The starting design is a 68-residue minibinder that lays three β-strands against the GrdX protein from Bacillota. Nothing here has been tested in an assay: the structures and all effects on binding are a model's predictions.

Target sequence: MIISNNKLVNENLSTHVEVLFSEMTLLETMEKARDLIHKGYILLTHPLSGSIKPNDTPYKSIALEKRLGPVDFQSMEIMEQSIARTRSLLEQRAVPDWPEECLEDFRAIDLDLIRNALRI

Starting binder: NGYFAVTGKDGLNFVQLAEQIDGKNYEITVYHNGKKAAVFEVEADSDEDLEKKAEEVADKAVEELKAQ

Predicted structure:
């Protein structure tokens, strides 16, 4: 399952995997992934993987897998550290007001990164 | 480990993403109009050198995009 605020991920990958898409902030996307981990999901991808910082791009996609059993503490630790880092970076600088042409590129990059990580 | 840059030159806006292939070798992908528009390979000895190489790639990308 992928949780994402990127419409291209929903449009291109919803036929391959379950996509939870919503028009939300990058930080809200990360917080919803944390809620899923509390419900027994395990991270398949690192929330801050890649070269693009969470205060440079407004887009985020995170892959998780549902597991039966207790909360996965490794996933929770990674997720909490990632949220804390994201908040710190956004306090230092907001995401720039990119022109739409650049936003298209950031959406394409986010799609490529999550697709490559899942090999789909 | 990698690098990204946003370029706005001569009415063109595009995003570069540099990703390490191995050792000192990087693949720089240029995204324009929501698509991969070009791919370059560069060798960089440091983060500062990678930034310099990415700037040179941006100049090449501008020329290629203008030629289309």
């Amino acid at each position: 399952m992928i949780i994402s605020n990127n419409k291209l991920v929903n449009e291109n990958l919803s036929t391959h995997v379950e996509v939870l898409f919503s028009e939300m902030t990058l930080l809200e996307t990360m917080e919803k992934a944390r809620d899923l981990i509390h419900k027994g999901y395990i991270l398949l991808t690192h929330p801050l993987s890649g070269s693009i910082k969470p205060n440079d791009t407004p887009y985020k996609s995170i892959a998780l897998e549902k597991r039966l059993g207790p909360v996965d503490f490794q996933s929770m630790e990674i997720m909490e550290q990632s949220i804390a880092r994201t908040r710190s970076l956004l306090e230092q600088r907001a995401v720039p007001d990119w022109p739409e042409e650049c936003l298209e590129d950031f959406r394409a990059i986010d799609l490529d990164l999550i697709r490559n990580a899942l090999r789909i | 480990n990698g690098y990204f840059a946003v370029t706005g030159k001569d009415g063109l806006n595009f995003v570069q993403l540099a990703e390490q292939i191995d050792g000192k070798n990087y693949e720089i992908t240029v995204y324009h109009n929501g698509k991969k528009a070009a791919v370059f390979e560069v060798e960089a000895d440091s983060d500062e050198d990678l930034e310099k190489k990415a700037e040179e790639v941006a100049d090449k990308a501008v020329e290629e995009l203008k030629a289309q």

On the binder's first strand, Phe4 rests against the target's Ile52, Asp56 and Phe106, and Val6 against its Trp98 and Phe106. On the second, Asn13 meets target Glu101 and Cys102, while Val15 sits among target Cys102, Asp105, Phe106 and Ile109. The third strand lays Tyr31 along the same target helix, where it hydrogen-bonds to Asp112. The binder's backbone at Val15, His32, Asn33 and Gly34 also hydrogen-bonds to target Asp105.

## Candidate 1: E19Q

Swapping glutamate for glutamine on the second strand is predicted to boost binding. Binder Glu19 only grazes target Leu113, and Gln19 adds just a faint touch on target Ser51, so the contacts explain little. This face of the target is rich in acidic residues, and shedding a negative charge may ease repulsion. The mutation is carried forward.

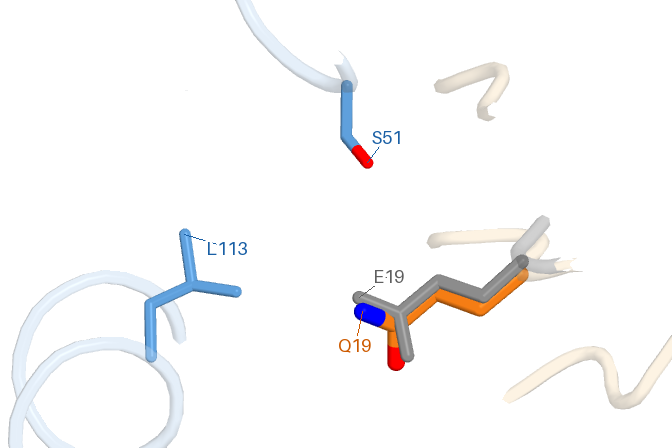
E19Q beside target Ser51 and Leu113, with the old side chain in gray, the new one in orange and target residues in blue. The close-ups each come from a single predicted structure, whose polar contacts are dashed; some don't hold up in repeat predictions, and the text doesn't count them.

## Candidate 2: L17K

Lysine in place of the second strand's Leu17 is predicted to diminish binding sharply. The leucine lies against target Ser51 and Ile52, whereas the lysine meets target Ile109, and binder Val6 loses its contact with target Phe106. A positive charge might seem suited to an acidic target, but this spot is largely nonpolar and probably a costly place to bury one. Leu17 stays.

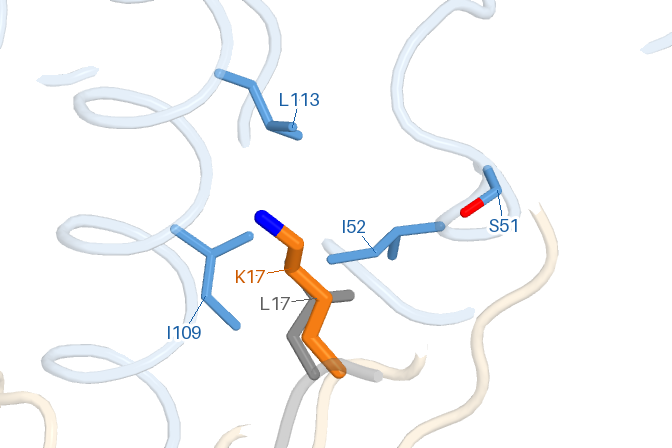
L17K with target Ser51, Ile52, Ile109 and Leu113.

## Candidate 3: V15W

This candidate puts tryptophan at position 15 of the second strand, and it is predicted to diminish binding greatly. Binder Val15 fits among target Cys102, Asp105, Phe106 and Ile109, with its backbone bonded to Asp105. With tryptophan, the model cannot place the binder reliably. The likely reason is that a site suited to a small branched side chain has no room for an indole ring, and valine is retained.

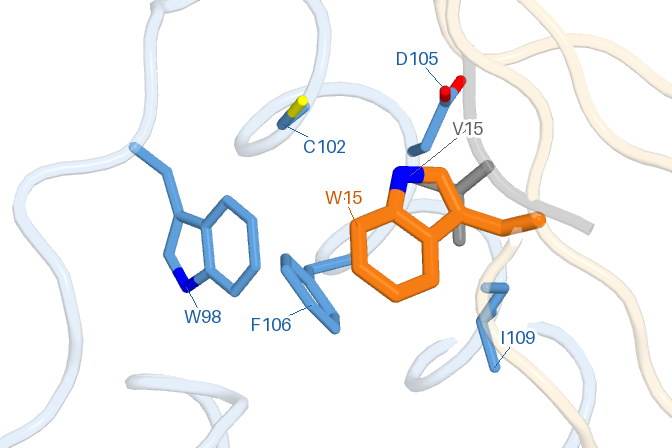
V15W with target Trp98, Cys102, Asp105, Phe106 and Ile109.

## Candidate 4: G2Y

At the start of the first strand, changing glycine to tyrosine is predicted to boost binding. Binder Gly2 has no side chain and only brushes target Gly50 and Ser51. The tyrosine settles against target Gly50 and Leu113, and binder Leu17 picks up a contact with target Ile109. The ring plausibly fills space between the target's loop and helix. G2Y joins E19Q in the best design so far.

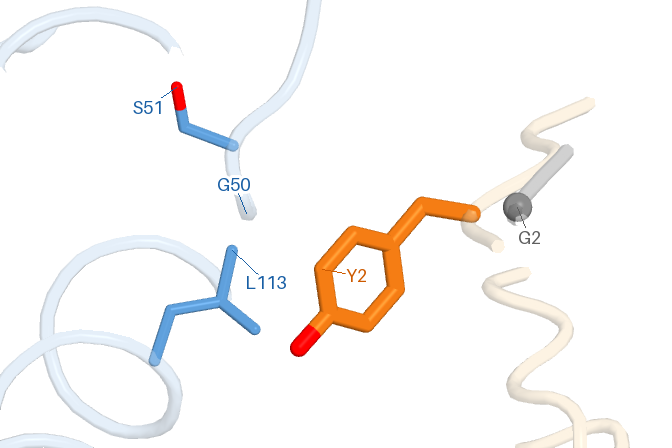
G2Y near target Gly50, Ser51 and Leu113.

## Candidate 5: F14L

Predicted binding is about the same when the second strand's Phe14 becomes leucine. Either residue makes only glancing contact with target Cys102 and Asp105. Elsewhere, binder Asn1 gains hydrogen bonds to target Ser49 and Gly50, while binder Asn13 parts from target Cys102. These changes may offset each other, and the mutation is not kept.

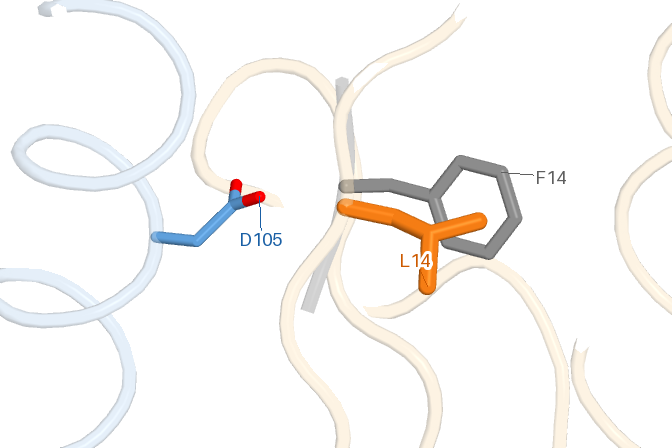
F14L next to target Asp105.

## Candidate 6: Y3I

Replacing the first strand's Tyr3 with isoleucine is predicted to boost binding. The tyrosine has no consistent contact with the target, but the isoleucine nestles against target Phe106 and Ile109. Binder Asn1 also gains hydrogen bonds to the target backbone at Ser49, Gly50 and Ile52, although binder Asn13 loses touch with target Cys102.

Isoleucine is hydrophobic and favors β-strands, so it may both suit this nonpolar patch and seat the strand where its end can pair with the target loop. The best design so far now carries G2Y, Y3I and E19Q.

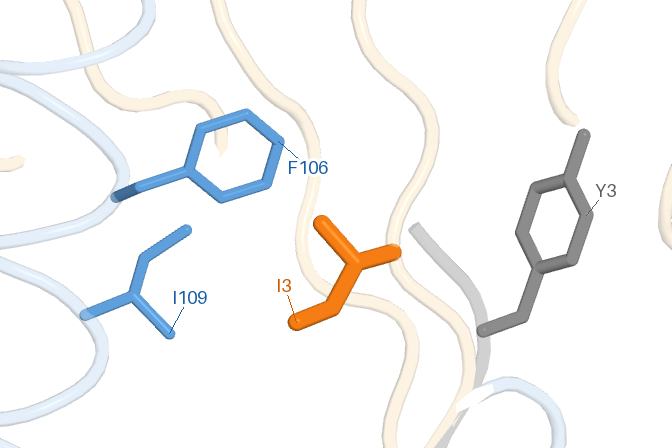
Y3I with target Phe106 and Ile109, the old binder overlaid on the new pose.

## Candidate 7: N33D

In the loop after the third strand, turning Asn33 into aspartate is predicted to diminish binding severely. The asparagine's backbone hydrogen-bonds to target Asp105, while the aspartate holds no lasting contact. The binder shifts, its Asn1 losing bonds to target Ser49 and Gly50 and its Tyr2 coming away from target Ile52. Since the two side chains are nearly the same shape, repulsion from target Asp105 is the likeliest cause. Asn33 stays.

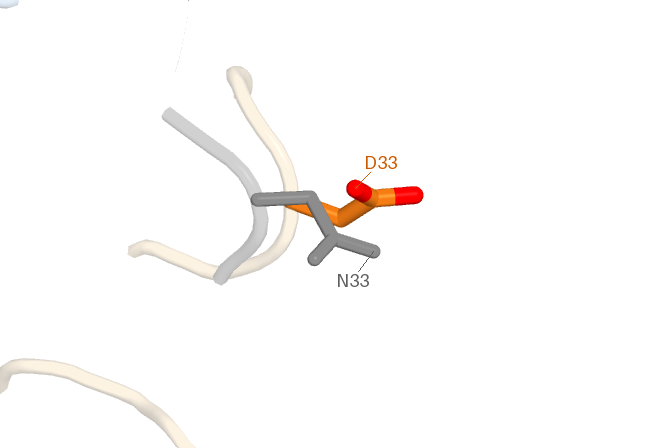
N33D, with the old binder overlaid on the new pose.

## Candidate 8: H32K

Lysine for the third strand's His32 is predicted to leave binding essentially unchanged. The histidine's backbone hydrogen bond to target Asp105 gives way to a salt bridge from the lysine to target Glu101, and binder Glu51 forms another with target Lys53. Salt bridges often bring little net benefit because both partners must give up contact with water, which may be the case here. The mutation is set aside.

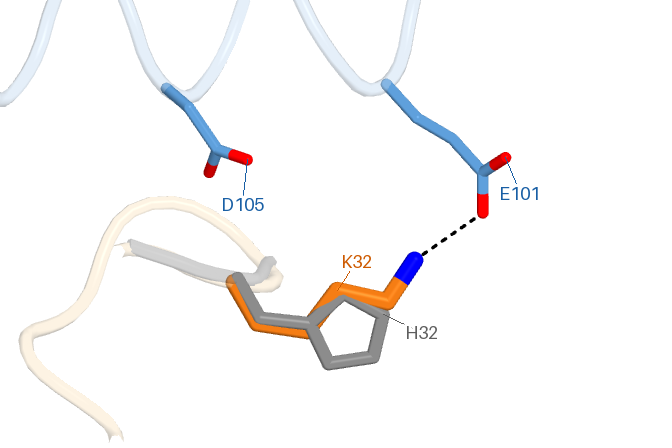
H32K with target Glu101 and Asp105.

## Candidate 9: Q19N

Shortening binder Gln19 to asparagine makes no appreciable difference to predicted binding. Glutamine skims target Leu113, and asparagine makes no steady contact. That light touch seems dispensable, which fits the idea that E19Q helps by removing a charge. Gln19 remains.

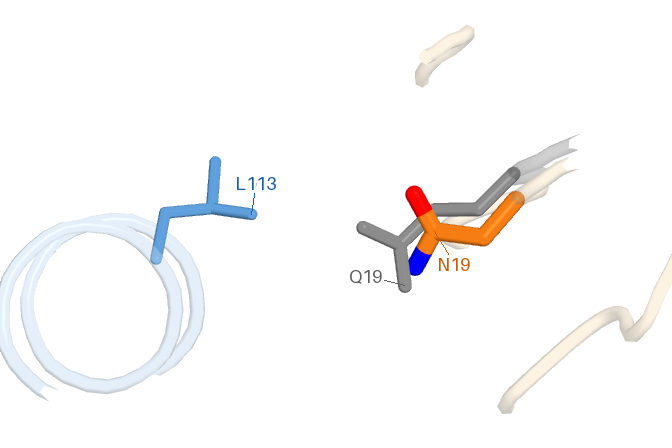
Q19N beside target Leu113.

## Candidate 10: T7I

With isoleucine replacing the first strand's Thr7, binding is predicted to hold roughly level. Both residues lean on target Trp98 and Pro99, and binder Ala5 loses its contact with target Phe106. The two β-branched side chains appear to do much the same job, with no net reward for the more hydrophobic one. Thr7 is kept.

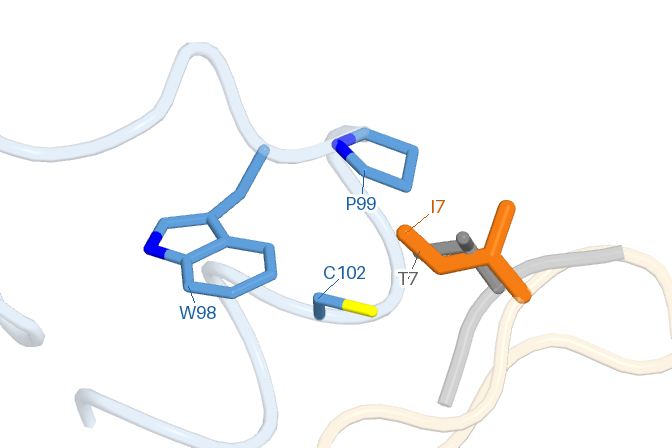
T7I with target Trp98, Pro99 and Cys102.

## Candidate 11: L17P

A proline at binder position 17 is predicted to diminish binding by a wide margin. It touches target Ile109 as the leucine does, but binder Asn1 loses its hydrogen bonds to target Ser49, Gly50 and Ile52. Proline lacks a backbone NH and fits poorly within a sheet, so it may distort the second strand and unsettle the first. Leucine again stays.

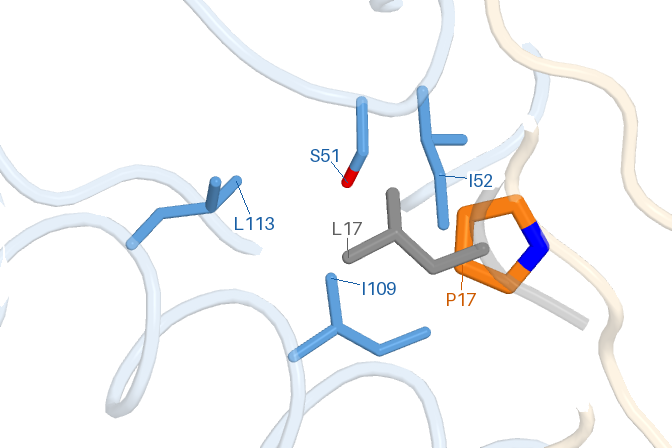
L17P among target Ser51, Ile52, Ile109 and Leu113.

## Candidate 12: F14L

The phenylalanine-to-leucine mutation returns on a binder that now includes Y3I, and here it is predicted to diminish binding. Binder Phe14 lightly touches target Cys102 and Asp105, and leucine keeps neither contact. Binder Val15 and His32 lose their backbone bonds to target Asp105, and binder Asn13 leaves target Pro99.

Phe14, which is retained, may brace its neighbors in this version of the interface. A mutation that looks neutral in one design need not be neutral in the next.

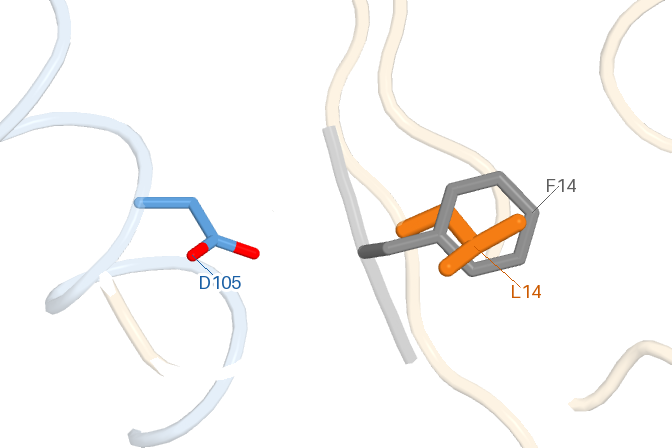
F14L shown with target Asp105.

## Candidate 13: Y31R

Exchanging the third strand's Tyr31 for arginine is predicted to diminish binding drastically. The tyrosine lies across target Asp105, Ala108, Ile109 and Asp112 and hydrogen-bonds to the last of these. The arginine version yields no trustworthy bound arrangement. Although arginine could in principle pair with the aspartates, it probably cannot replace a flat ring covering the nonpolar surface between them. Tyr31 is kept.

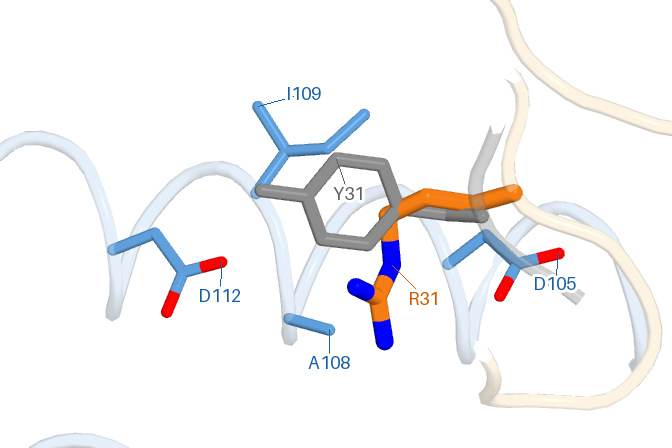
Y31R with target Asp105, Ala108, Ile109 and Asp112.

## Candidate 14: Q19F

Phenylalanine in place of binder Gln19 is predicted to have little effect on binding. The glutamine's slight contact with target Leu113 disappears and the ring finds no stable partner, though binder Glu51 gains a salt bridge to target Lys53. Three different uncharged residues now fare alike here, suggesting that charge matters more than shape. The mutation is not adopted.

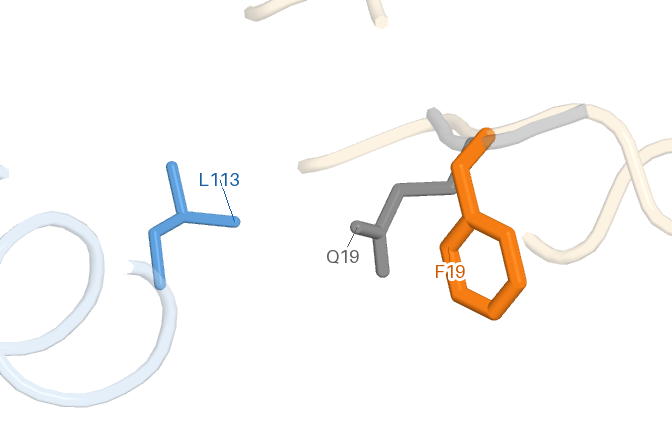
Q19F near target Leu113.

## Candidate 15: A5R

Arginine at position 5 of the first strand is predicted to diminish binding steeply. Binder Ala5 tucks against target Trp98 and Phe106, whereas the arginine makes no sustained contact. The strand rearranges: binder Tyr2 meets target Gly50 and binder Phe4 meets target Asp56 and Phe106, but binder Asn1 loses its bonds to the target loop. A long, charged side chain presumably cannot fit where the methyl group sits, and alanine stays.

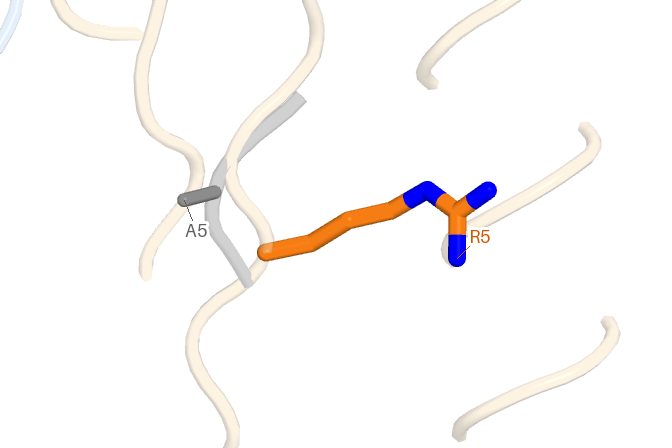
A5R, with the old binder superimposed on the new pose.

## Candidate 16: K36N

On the fourth strand, changing Lys36 to asparagine leaves predicted binding much as it was. The lysine only just reaches target Asp112, and the asparagine has no regular contact. The charge pair is probably too loose to contribute much, and the mutation is not carried forward.

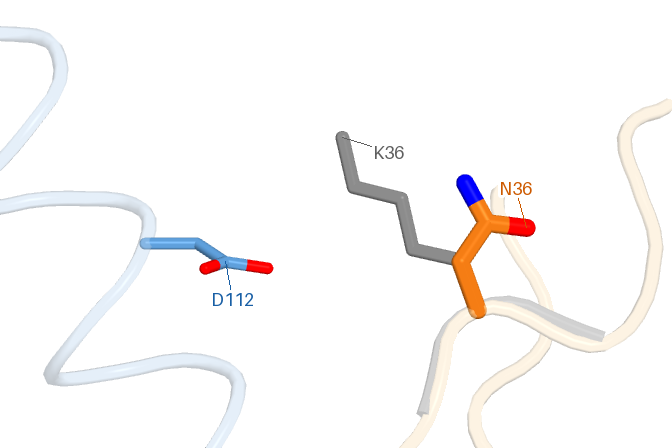
K36N beside target Asp112.

## What GrdX wants from a binder

The best design overall combines G2Y, Y3I and E19Q. Together they are predicted to boost binding greatly over the starting design, and the interface is modelled with confidence.

Final binder: NYIFAVTGKDGLNFVQLAQQIDGKNYEITVYHNGKKAAVFEVEADSDEDLEKKAEEVADKAVEELKAQ

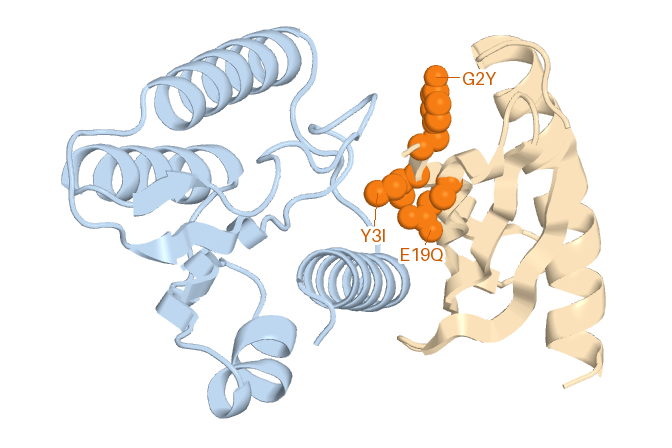
The whole final complex, with the target in pale blue, the binder in pale orange and the side chains changed by G2Y, Y3I and E19Q as orange spheres.

The predictions favor compact nonpolar side chains over the target's Trp98, Phe106 and Ile109, supplied here by binder Ile3, Ala5, Val15 and Leu17. The first strand now meets this patch through Ile3, Ala5 and Thr7, where it began with Phe4 and Val6, and position 7 accepts threonine or isoleucine. At the target loop from Ser49 to Ile52, they favor tyrosine over glycine at binder position 2, along with hydrogen bonds from binder Asn1.

On the target's acidic helix, the favored arrangement has binder Tyr31 covering the surface and bonding to target Asp112, and binder Asn13 bonding to target Glu101. The binder's backbone at position 15 and positions 32 to 34 gathers around target Asp105, perhaps supported by binder Phe14. Binder position 19 appears to need only an uncharged residue.

The predictions argue against acidic residues at binder positions 19 and 33, long basic ones at 5, 17 and 31, tryptophan's bulk at 15 and proline at 17. Extra salt bridges bring no clear predicted gain, so a close nonpolar fit and intact backbone hydrogen bonds come first.